Scientist: The target is a DUF3194 domain-containing protein from Methanobrevibacter, possibly just one domain of it. Our binder is a nanobody, and each chain is numbered sequentially.

Target: MSKLKKLSDEDLSIISNEFGLILEKEVSKVISTKELEDLDLDITLIYENDQLDVDVDLGVLPDKLSNITEKSLDIAIDEAYLRFDSFIDDNYRV

Starting nanobody: QVQLVESGGGLVQPGRSLRLSCAASGYISDNTPMAWYRQAPGKQRELVASIISRSITVYADSVKGRFTISRDNGKNTVYLQMNSLKPEDTAVYYCNVDQGKYWGQGTQVTVSS

This is the structural model for those sequences.
């Protein structure tokens, strides 16, 4: 198993934006454009002790957002993490 | 061609707030990411916050909960609300559009006692 290379501030900027793009793509597969307009997803990349973590924080959900849509969002976020892990494995491990 | 003008920087005491604005000349579509970067002396330019899409934002860990990026309905202006400012936030702040394609000239933010 290769380990994560040491990341610069420039690396972290690129990686942060890439996760945002991945998340947008995965969420768009499962949530309609109309429903997506009512969501706020805040991403934070955390790099401490040579470990890279990603936080996704949900904003206020609309009262009419169904349990099915909430589960679909969770699935999309999980898929985004998987795609992100592949991106990191391909580009940032030594 | 897009030109970007930042404003709102200045000298403030720790714990105070500033609001940065970036006005774009020309058309910027809803799908075009807009962002704020900053660069302190001797350091690399780093992402502060980015609007990836209408619903998805990215924040640097160091500013999470203190800074808020927003975009007006016309989508020609992006803002950075900076609350609870710390000396570590001292930097030149740059507006960026289209993932590095267009940059503003920068606006200085200095947080000092």
């Amino acid at each position: 198993m290769s380990k994560l290379k040491k990341l610069s501030d420039e690396d972290l900027s690129i990686i942060s934006n890439e996760f945002g793009l991945i998340l947008e793509k995965e969420v768009s597969k499962v949530i309609s454009t109309k429903e997506l307009e009512d969501l706020d997803l805040d991403i934070t990349l955390i790099y401490e002790n040579d470990q890279l973590d990603v936080d996704v924080d949900l904003g206020v959900l609309p009262d009419k957002l169904s349990n099915i849509t909430e589960k679909s969002l969770d699935i999309a976020i999980d898929e985004a993490y998987l795609r992100f892990d592949s991106f990191i494995d391909d580009n940032y491990r030594v | 061609q897009v030109q970007l003008v930042e404003s709102g920087g200045g000298l403030v005491q720790p714990g105070r707030s500033l609001r940065l604005s970036c006005a774009a000349s020309g058309y910027i579509s809803d799908n075009t990411p807009m962002a704020w970067y900053r660069q302190a002396p001797g350091k690399q330019r780093e992402l502060v916050a980015s609007i990836i899409s209408r619903s998805i934002t990215v924040y640097a860990d160091s500013v999470k909960g203190r800074f808020t990026i927003s975009r007006d309905n016309g989508k020609n202006t992006v803002y950075l609300q900076m609350n609870s400012l710390k000396p570590e936030d001292t930097a030149v702040y740059y507006c960026n559009v289209d993932q590095g394609k267009y940059w503003g000239q920068g606006t200085q933010v200095t947080v000092s006692s």

Where does it sit?

Colleague: Against a helix and a neighbouring strand. The nanobody's CDR2 loop pairs backbone to backbone with target Leu41 and Ile43, while its Tyr37 and Ser50 hydrogen bond to Asn17 on the helix. All structures and binding changes here are computed, with no laboratory measurement.

Scientist: What do Ser55→Ile and Thr57→Ser do in CDR2?

Colleague: Together they are predicted to improve binding. Ser55 hydrogen bonded to the backbone of target Leu36 and Leu39; isoleucine instead packs against both and Val27, which probably suits this hydrophobic patch. Ser57 keeps the strand pairing but loses threonine's hydrogen bond to target Asp42. Neither mutation can take sole credit, and both enter the working design.

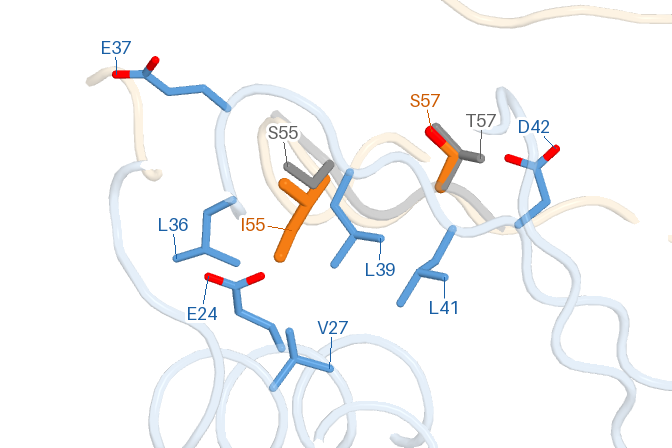
Ser55→Ile and Thr57→Ser near target Val27, Leu36, Leu39 and Asp42, with old side chains gray, new ones orange and target residues blue. Dashes in these pictures mark polar contacts in a single prediction; the text goes by what most predictions agree on, which may be fewer bonds.

Scientist: And adding Arg54→Val in CDR2 with Gln99→Ile in CDR3?

Colleague: This pair is predicted to improve binding too. Val54 gives up arginine's hydrogen bonds to the target backbone and only grazes Leu39. However, Ile99 rests against target Asn17 and Leu21, which glutamine hardly reached. That added packing may outweigh the loss, though the effects aren't separated. The working design now includes both.

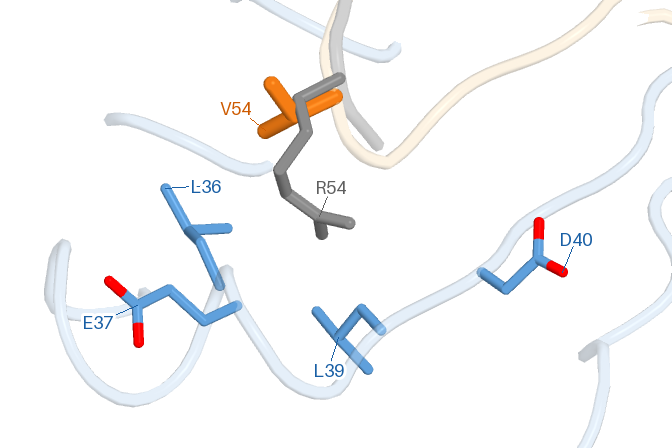
Arg54→Val beside target Leu36, Glu37 and Leu39.

Scientist: What about Ser53→Asn in CDR2, with Ile99→Val?

Colleague: They are predicted to impair binding sharply. Asn53 preserves serine's hydrogen bond to target Glu24, but the shorter Val99 trades target Leu21 for Ile14. In the framework, binder Tyr37 switches from target Asn17 to Ser13, and binder Gln44 loses its bond to target Asp9, suggesting a shifted pose. Neither mutation is kept.

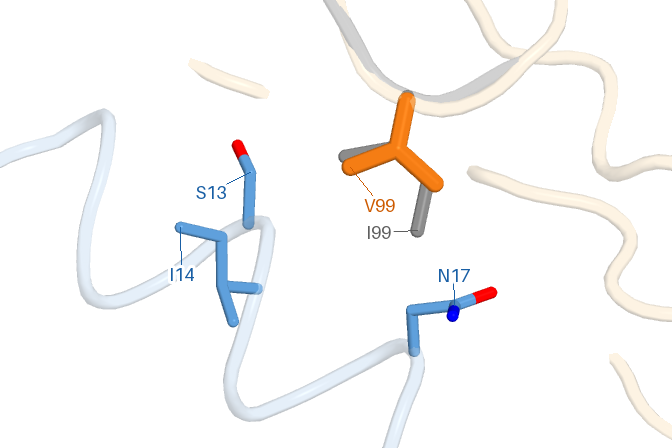
Ile99→Val near target Ser13, Ile14 and Asn17, with the old binder laid onto the new pose.

Scientist: Suppose the working design gets Ile55→Phe and Ile99→Asn.

Colleague: That is predicted to impair binding. Phe55 still covers the hydrophobic patch and also reaches target Glu24, but polar Asn99 leaves target Leu21 and scarcely meets Asn17. Binder Tyr37, Ser50 and Ser53 all lose hydrogen bonds to the helix. A weaker hold there could explain the result, so both isoleucines stay.

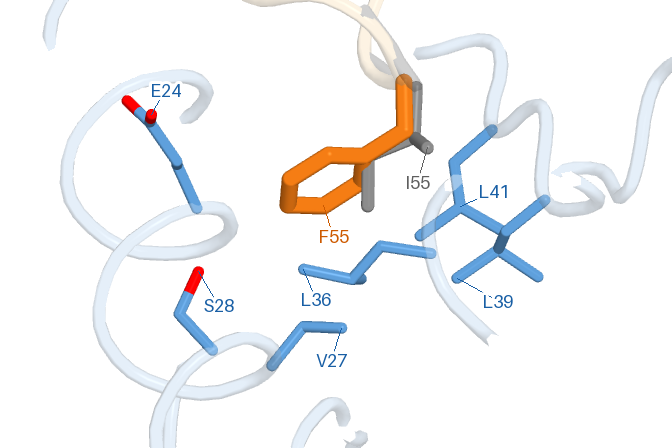
Ile55→Phe among target Glu24, Val27, Leu36 and Leu39.

Scientist: How do Ile55→Pro and Ser57→Asp fare?

Colleague: They are predicted to impair binding severely. Proline, which has no backbone NH, loses isoleucine's backbone bond to target Leu41 and most of its packing. Asp57 retains the strand pairing but puts a negative charge beside target Asp42. Either could be costly, and the working design is unchanged.

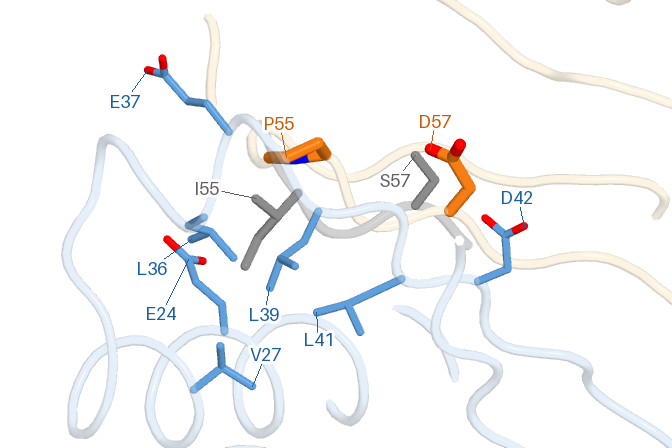
Ile55→Pro and Ser57→Asp near target Leu36, Leu41 and Asp42.

Scientist: What happens with Val54→Ile and Val58→His, both in CDR2?

Colleague: The pair is predicted to impair binding greatly, and no reliable pose emerges. Val54 had little contact, whereas Val58 sat against target Ser16 and Ile43, between helix and strand. A larger, polar histidine might fit poorly there, but no new contacts can confirm that. Both valines remain.

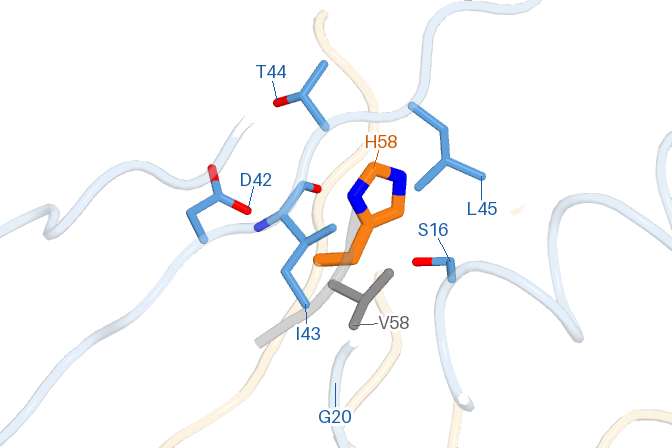
Val58→His near target Ser16, Gly20 and Ile43.

Scientist: And Val58→Ser with its neighbour Tyr59→Phe?

Colleague: These are also predicted to impair binding heavily. Ser58 still touches target Ile43 and now hydrogen bonds to Ser16, but offers less nonpolar surface than valine. Phe59 keeps tyrosine's packing on target Asp42 and adds a backbone bond to Leu45. The framework bonds to target Asn17 and Asp9 disappear, so the extra strand pairing may reflect a displaced binder. Both are dropped.

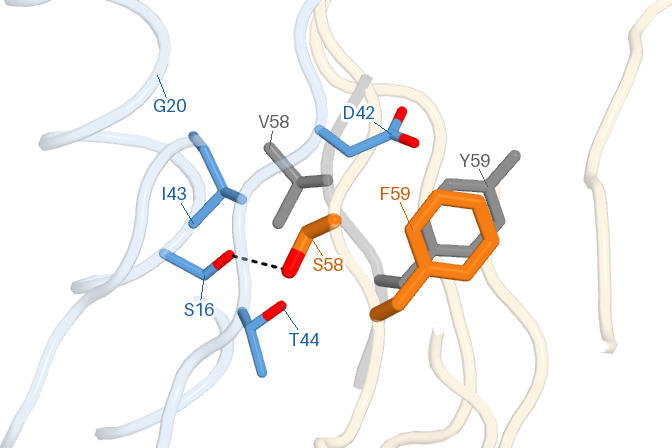
Val58→Ser and Tyr59→Phe near target Ser16, Asp42 and Ile43.

Scientist: What comes of Ser53→Lys and Ile56→Val in CDR2?

Colleague: They are predicted to impair binding by a wide margin. Lys53 replaces serine's hydrogen bond to target Glu24 with a salt bridge. Val56 keeps isoleucine's contacts with target Leu23, Glu24, Leu41 and Ile43, and adds Gly20. Binder Ile52 slips off target Asn17, but the contacts don't really explain so large a loss. Neither is carried forward.

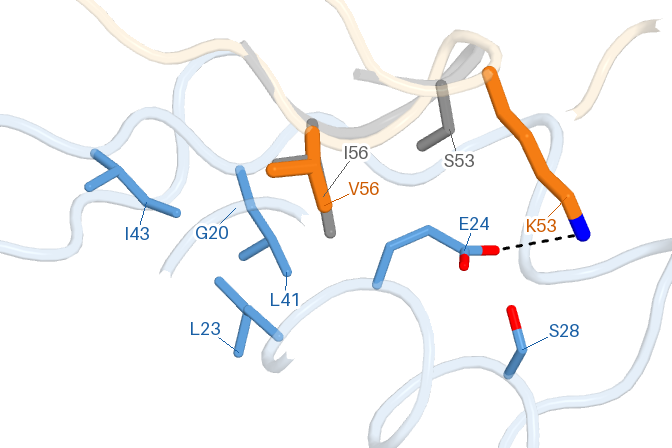
Ser53→Lys and Ile56→Val near target Leu23, Glu24 and Ile43.

Scientist: How about Ile52→Arg in CDR2, with Tyr59→Asp?

Colleague: That design is predicted to impair binding drastically, and its placement is uncertain. Ile52 lay against target Asn17, Gly20 and Leu21, a surface that may not accommodate a long, charged chain. Aspartate could also be repelled by target Asp42, where Tyr59 packed. These remain conjectures, and the working design stands.

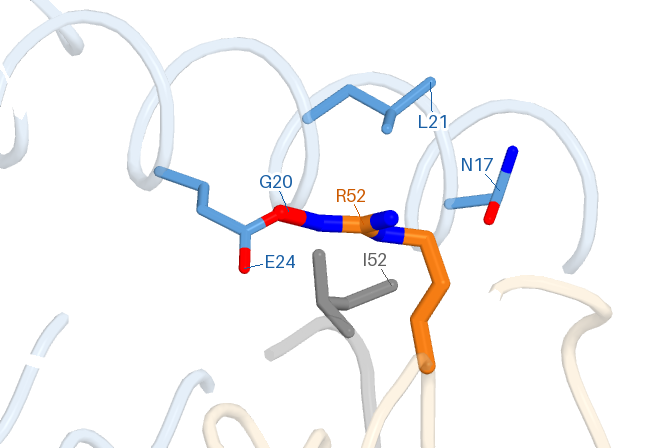
Ile52→Arg by target Asn17, Gly20 and Leu21.

Scientist: And Ile52→Gln with Tyr59→Thr?

Colleague: Those are predicted to impair binding strongly. Of isoleucine's partners on the target helix, glutamine retains only Asn17. Thr59 extends the backbone pairing to target Leu45 but no longer covers Asp42, and the framework bonds to target Asn17 and Asp9 go again. Lost packing on both helix and strand is a plausible cause. Neither is adopted.

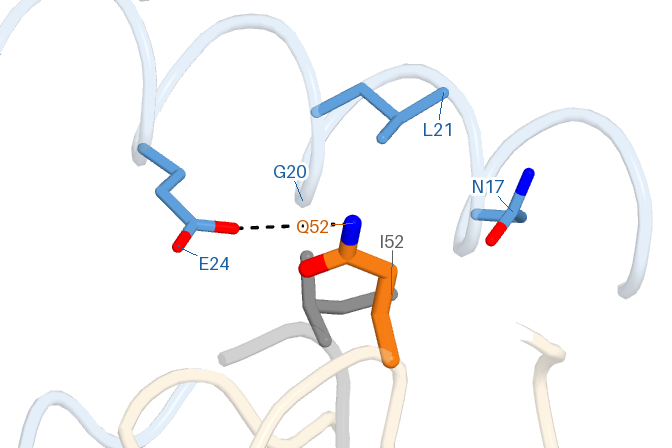
Ile52→Gln facing target Asn17, Gly20 and Leu21.

Scientist: What if Tyr59→Asp comes with Ser53→Leu?

Colleague: The combination is predicted to impair binding markedly, with no trustworthy pose. Leucine's side chain cannot make serine's hydrogen bond to target Glu24, and aspartate would replace a ring with a negative charge near target Asp42. Both designs with binder Asp59 lack a settled pose, which casts suspicion on it without isolating it. The working design is retained.

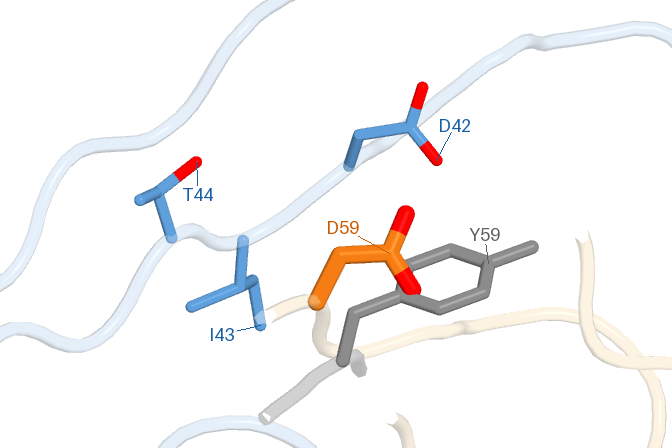
Tyr59→Asp beside target Asp42, Ile43 and Thr44.

Scientist: What do Ile52→Pro and Ser53→Arg do?

Colleague: They are predicted to impair binding substantially. Pro52 holds target Asn17 and Gly20 but loses Leu21. Arg53 lies against target Leu21 and Glu24 without serine's hydrogen bond. Binder Ile55 also leaves target Val27 and Leu39, so the pair may distort the loop. Both are set aside.

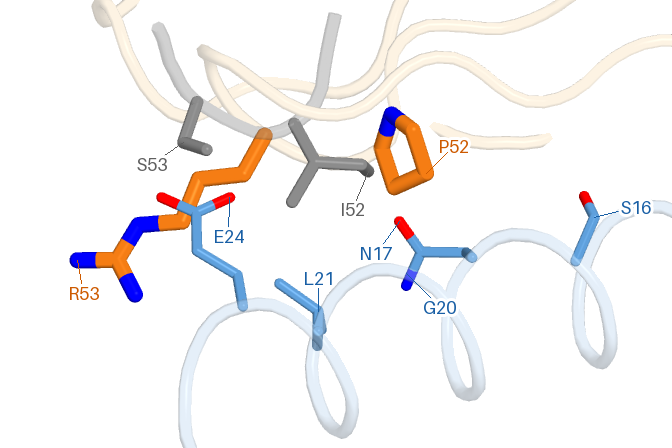
Ile52→Pro and Ser53→Arg near target Gly20, Leu21 and Glu24.

Scientist: And Ile55→Val with Ser57→Asn?

Colleague: Predicted binding is essentially unchanged. Val55 loses target Val27 but still packs against Leu36 and Leu39 and keeps the backbone bond to Leu41. Asn57 preserves the strand pairing and adds hydrogen bonds to target Asp40 and Asp42. Each may be tolerated, or a gain may offset a loss. The working design keeps Ile55 and Ser57.

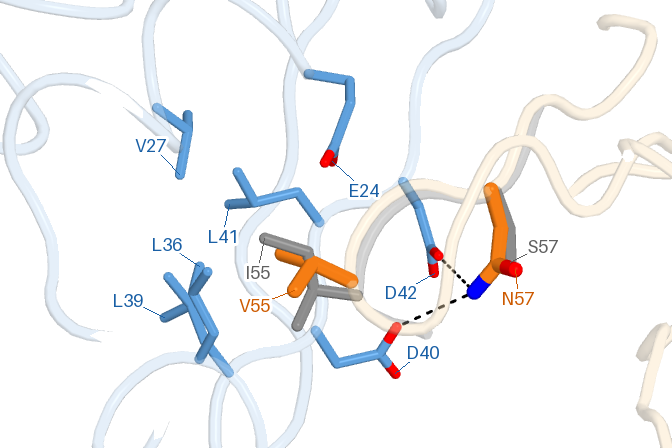
Ile55→Val and Ser57→Asn near target Leu36, Leu39, Asp40 and Asp42.

Scientist: What about Ser50→Lys at the start of CDR2, with Tyr59→Phe?

Colleague: The two are predicted to impair binding considerably. Ser50 bonded only to target Asn17, while lysine reaches Ser13 and Ser16 as well. Phe59 still covers target Asp42 and again pairs with Leu45. Yet binder Tyr37 and Gln44 lose their hydrogen bonds, so the new ones may come at the expense of the original seating. Neither is kept.

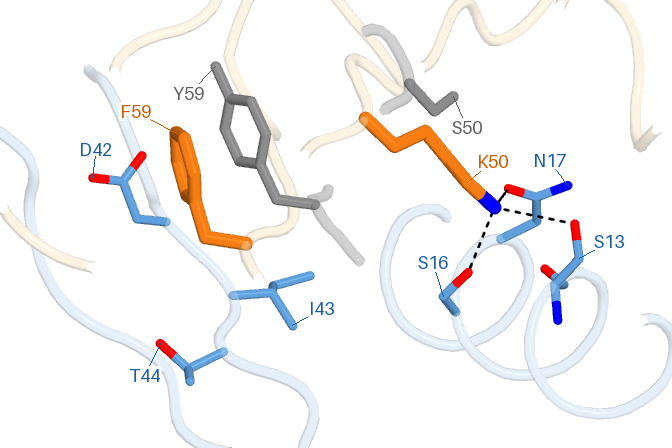
Ser50→Lys and Tyr59→Phe near target Ser13, Ser16, Asn17 and Asp42.

Scientist: How does Ser53→Arg do alongside Ser57→Tyr?

Colleague: This design is predicted to impair binding steeply. Arg53 forms a salt bridge with target Glu24, and Tyr57 adds packing on target Asp40 and Asp42. However, binder Ile52, Ile55 and Tyr59 lose contact with target Asn17, Val27 and Asp42, respectively. The bulkier residues may crowd their neighbours, and both serines stay.

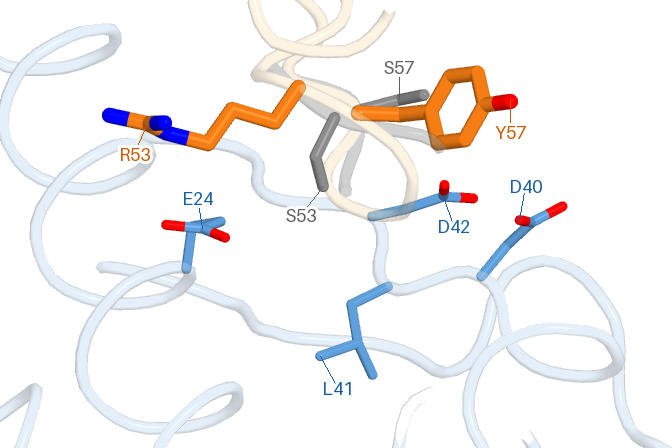
Ser53→Arg and Ser57→Tyr near target Glu24, Asp40 and Asp42.

Scientist: And Ile52→Ala with Tyr59→Arg?

Colleague: They are predicted to impair binding greatly. Small Ala52 no longer reaches target Gly20 or Leu21. Arg59 swaps ring packing for a salt bridge to target Asp42, while the framework bonds to target Asn17 and Asp9 are lost. The charge pairing apparently cannot compensate, and the working design carries on.

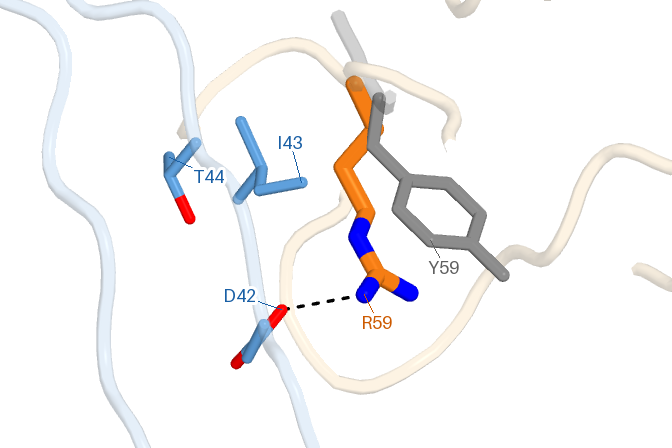
Tyr59→Arg next to target Asp42, Ile43 and Thr44.

Scientist: What follows from Ser53→Arg with Ile56→Met?

Colleague: These are predicted to impair binding severely, and the complex has no dependable pose. Ser53 bonded to target Glu24, and Ile56 was wedged between helix and strand. Longer, more flexible side chains might disturb that fit, but the cause is unresolved. Neither is retained.

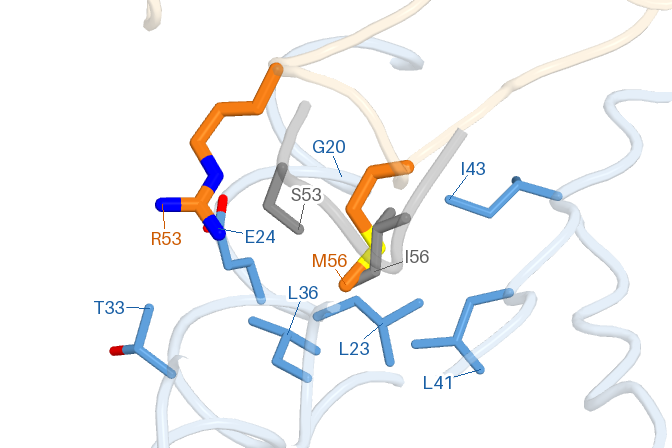
Ser53→Arg and Ile56→Met near target Leu23, Glu24, Leu41 and Ile43.

Scientist: Which design is best overall?

Colleague: The one carrying Arg54→Val, Ser55→Ile, Thr57→Ser and Gln99→Ile. Its modelled interface is confident, and it is predicted to improve binding greatly over the start.

Final nanobody: QVQLVESGGGLVQPGRSLRLSCAASGYISDNTPMAWYRQAPGKQRELVASIISVIISVYADSVKGRFTISRDNGKNTVYLQMNSLKPEDTAVYYCNVDIGKYWGQGTQVTVSS

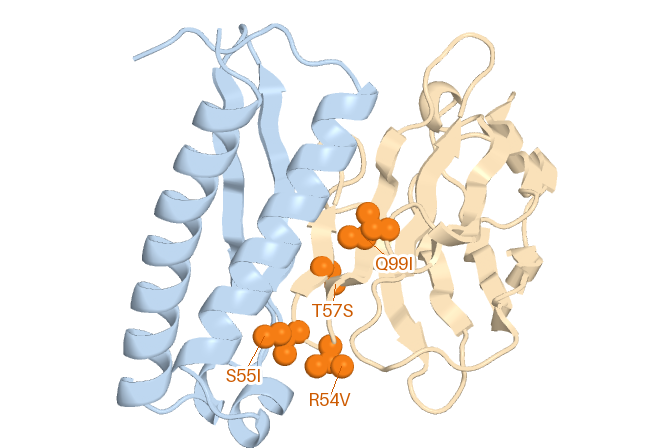
The final complex, with the target pale blue, the binder pale orange and side chains that differ from the start as orange spheres.

Scientist: So what does this target want from a binder?

Colleague: The predictions favor a CDR2 that pairs with the target strand through the backbone of binder positions 55, 57 and 59, supported by branched hydrophobic side chains. These are Ile55, or perhaps valine, on the target's Leu36 and Leu39 patch, Ile56 and Val58 between helix and strand, and Ile52 and Ile99 against target Asn17 and Leu21.

Among polar binder residues, they favor Ser53 facing target Glu24, Ser50 and Tyr37 bonding to target Asn17, serine or possibly asparagine at 57, and Tyr59 over target Asp42.

They disfavor proline at binder positions 52 and 55, aspartate near target Asp42, larger residues at 53, and losing the framework's hydrogen bonds to the helix. Since mutations always come in pairs, each preference is an inference. Still, designs that add salt bridges to target Glu24 or Asp42 consistently fare worse, so the predictions favor a close hydrophobic fit over extra charge.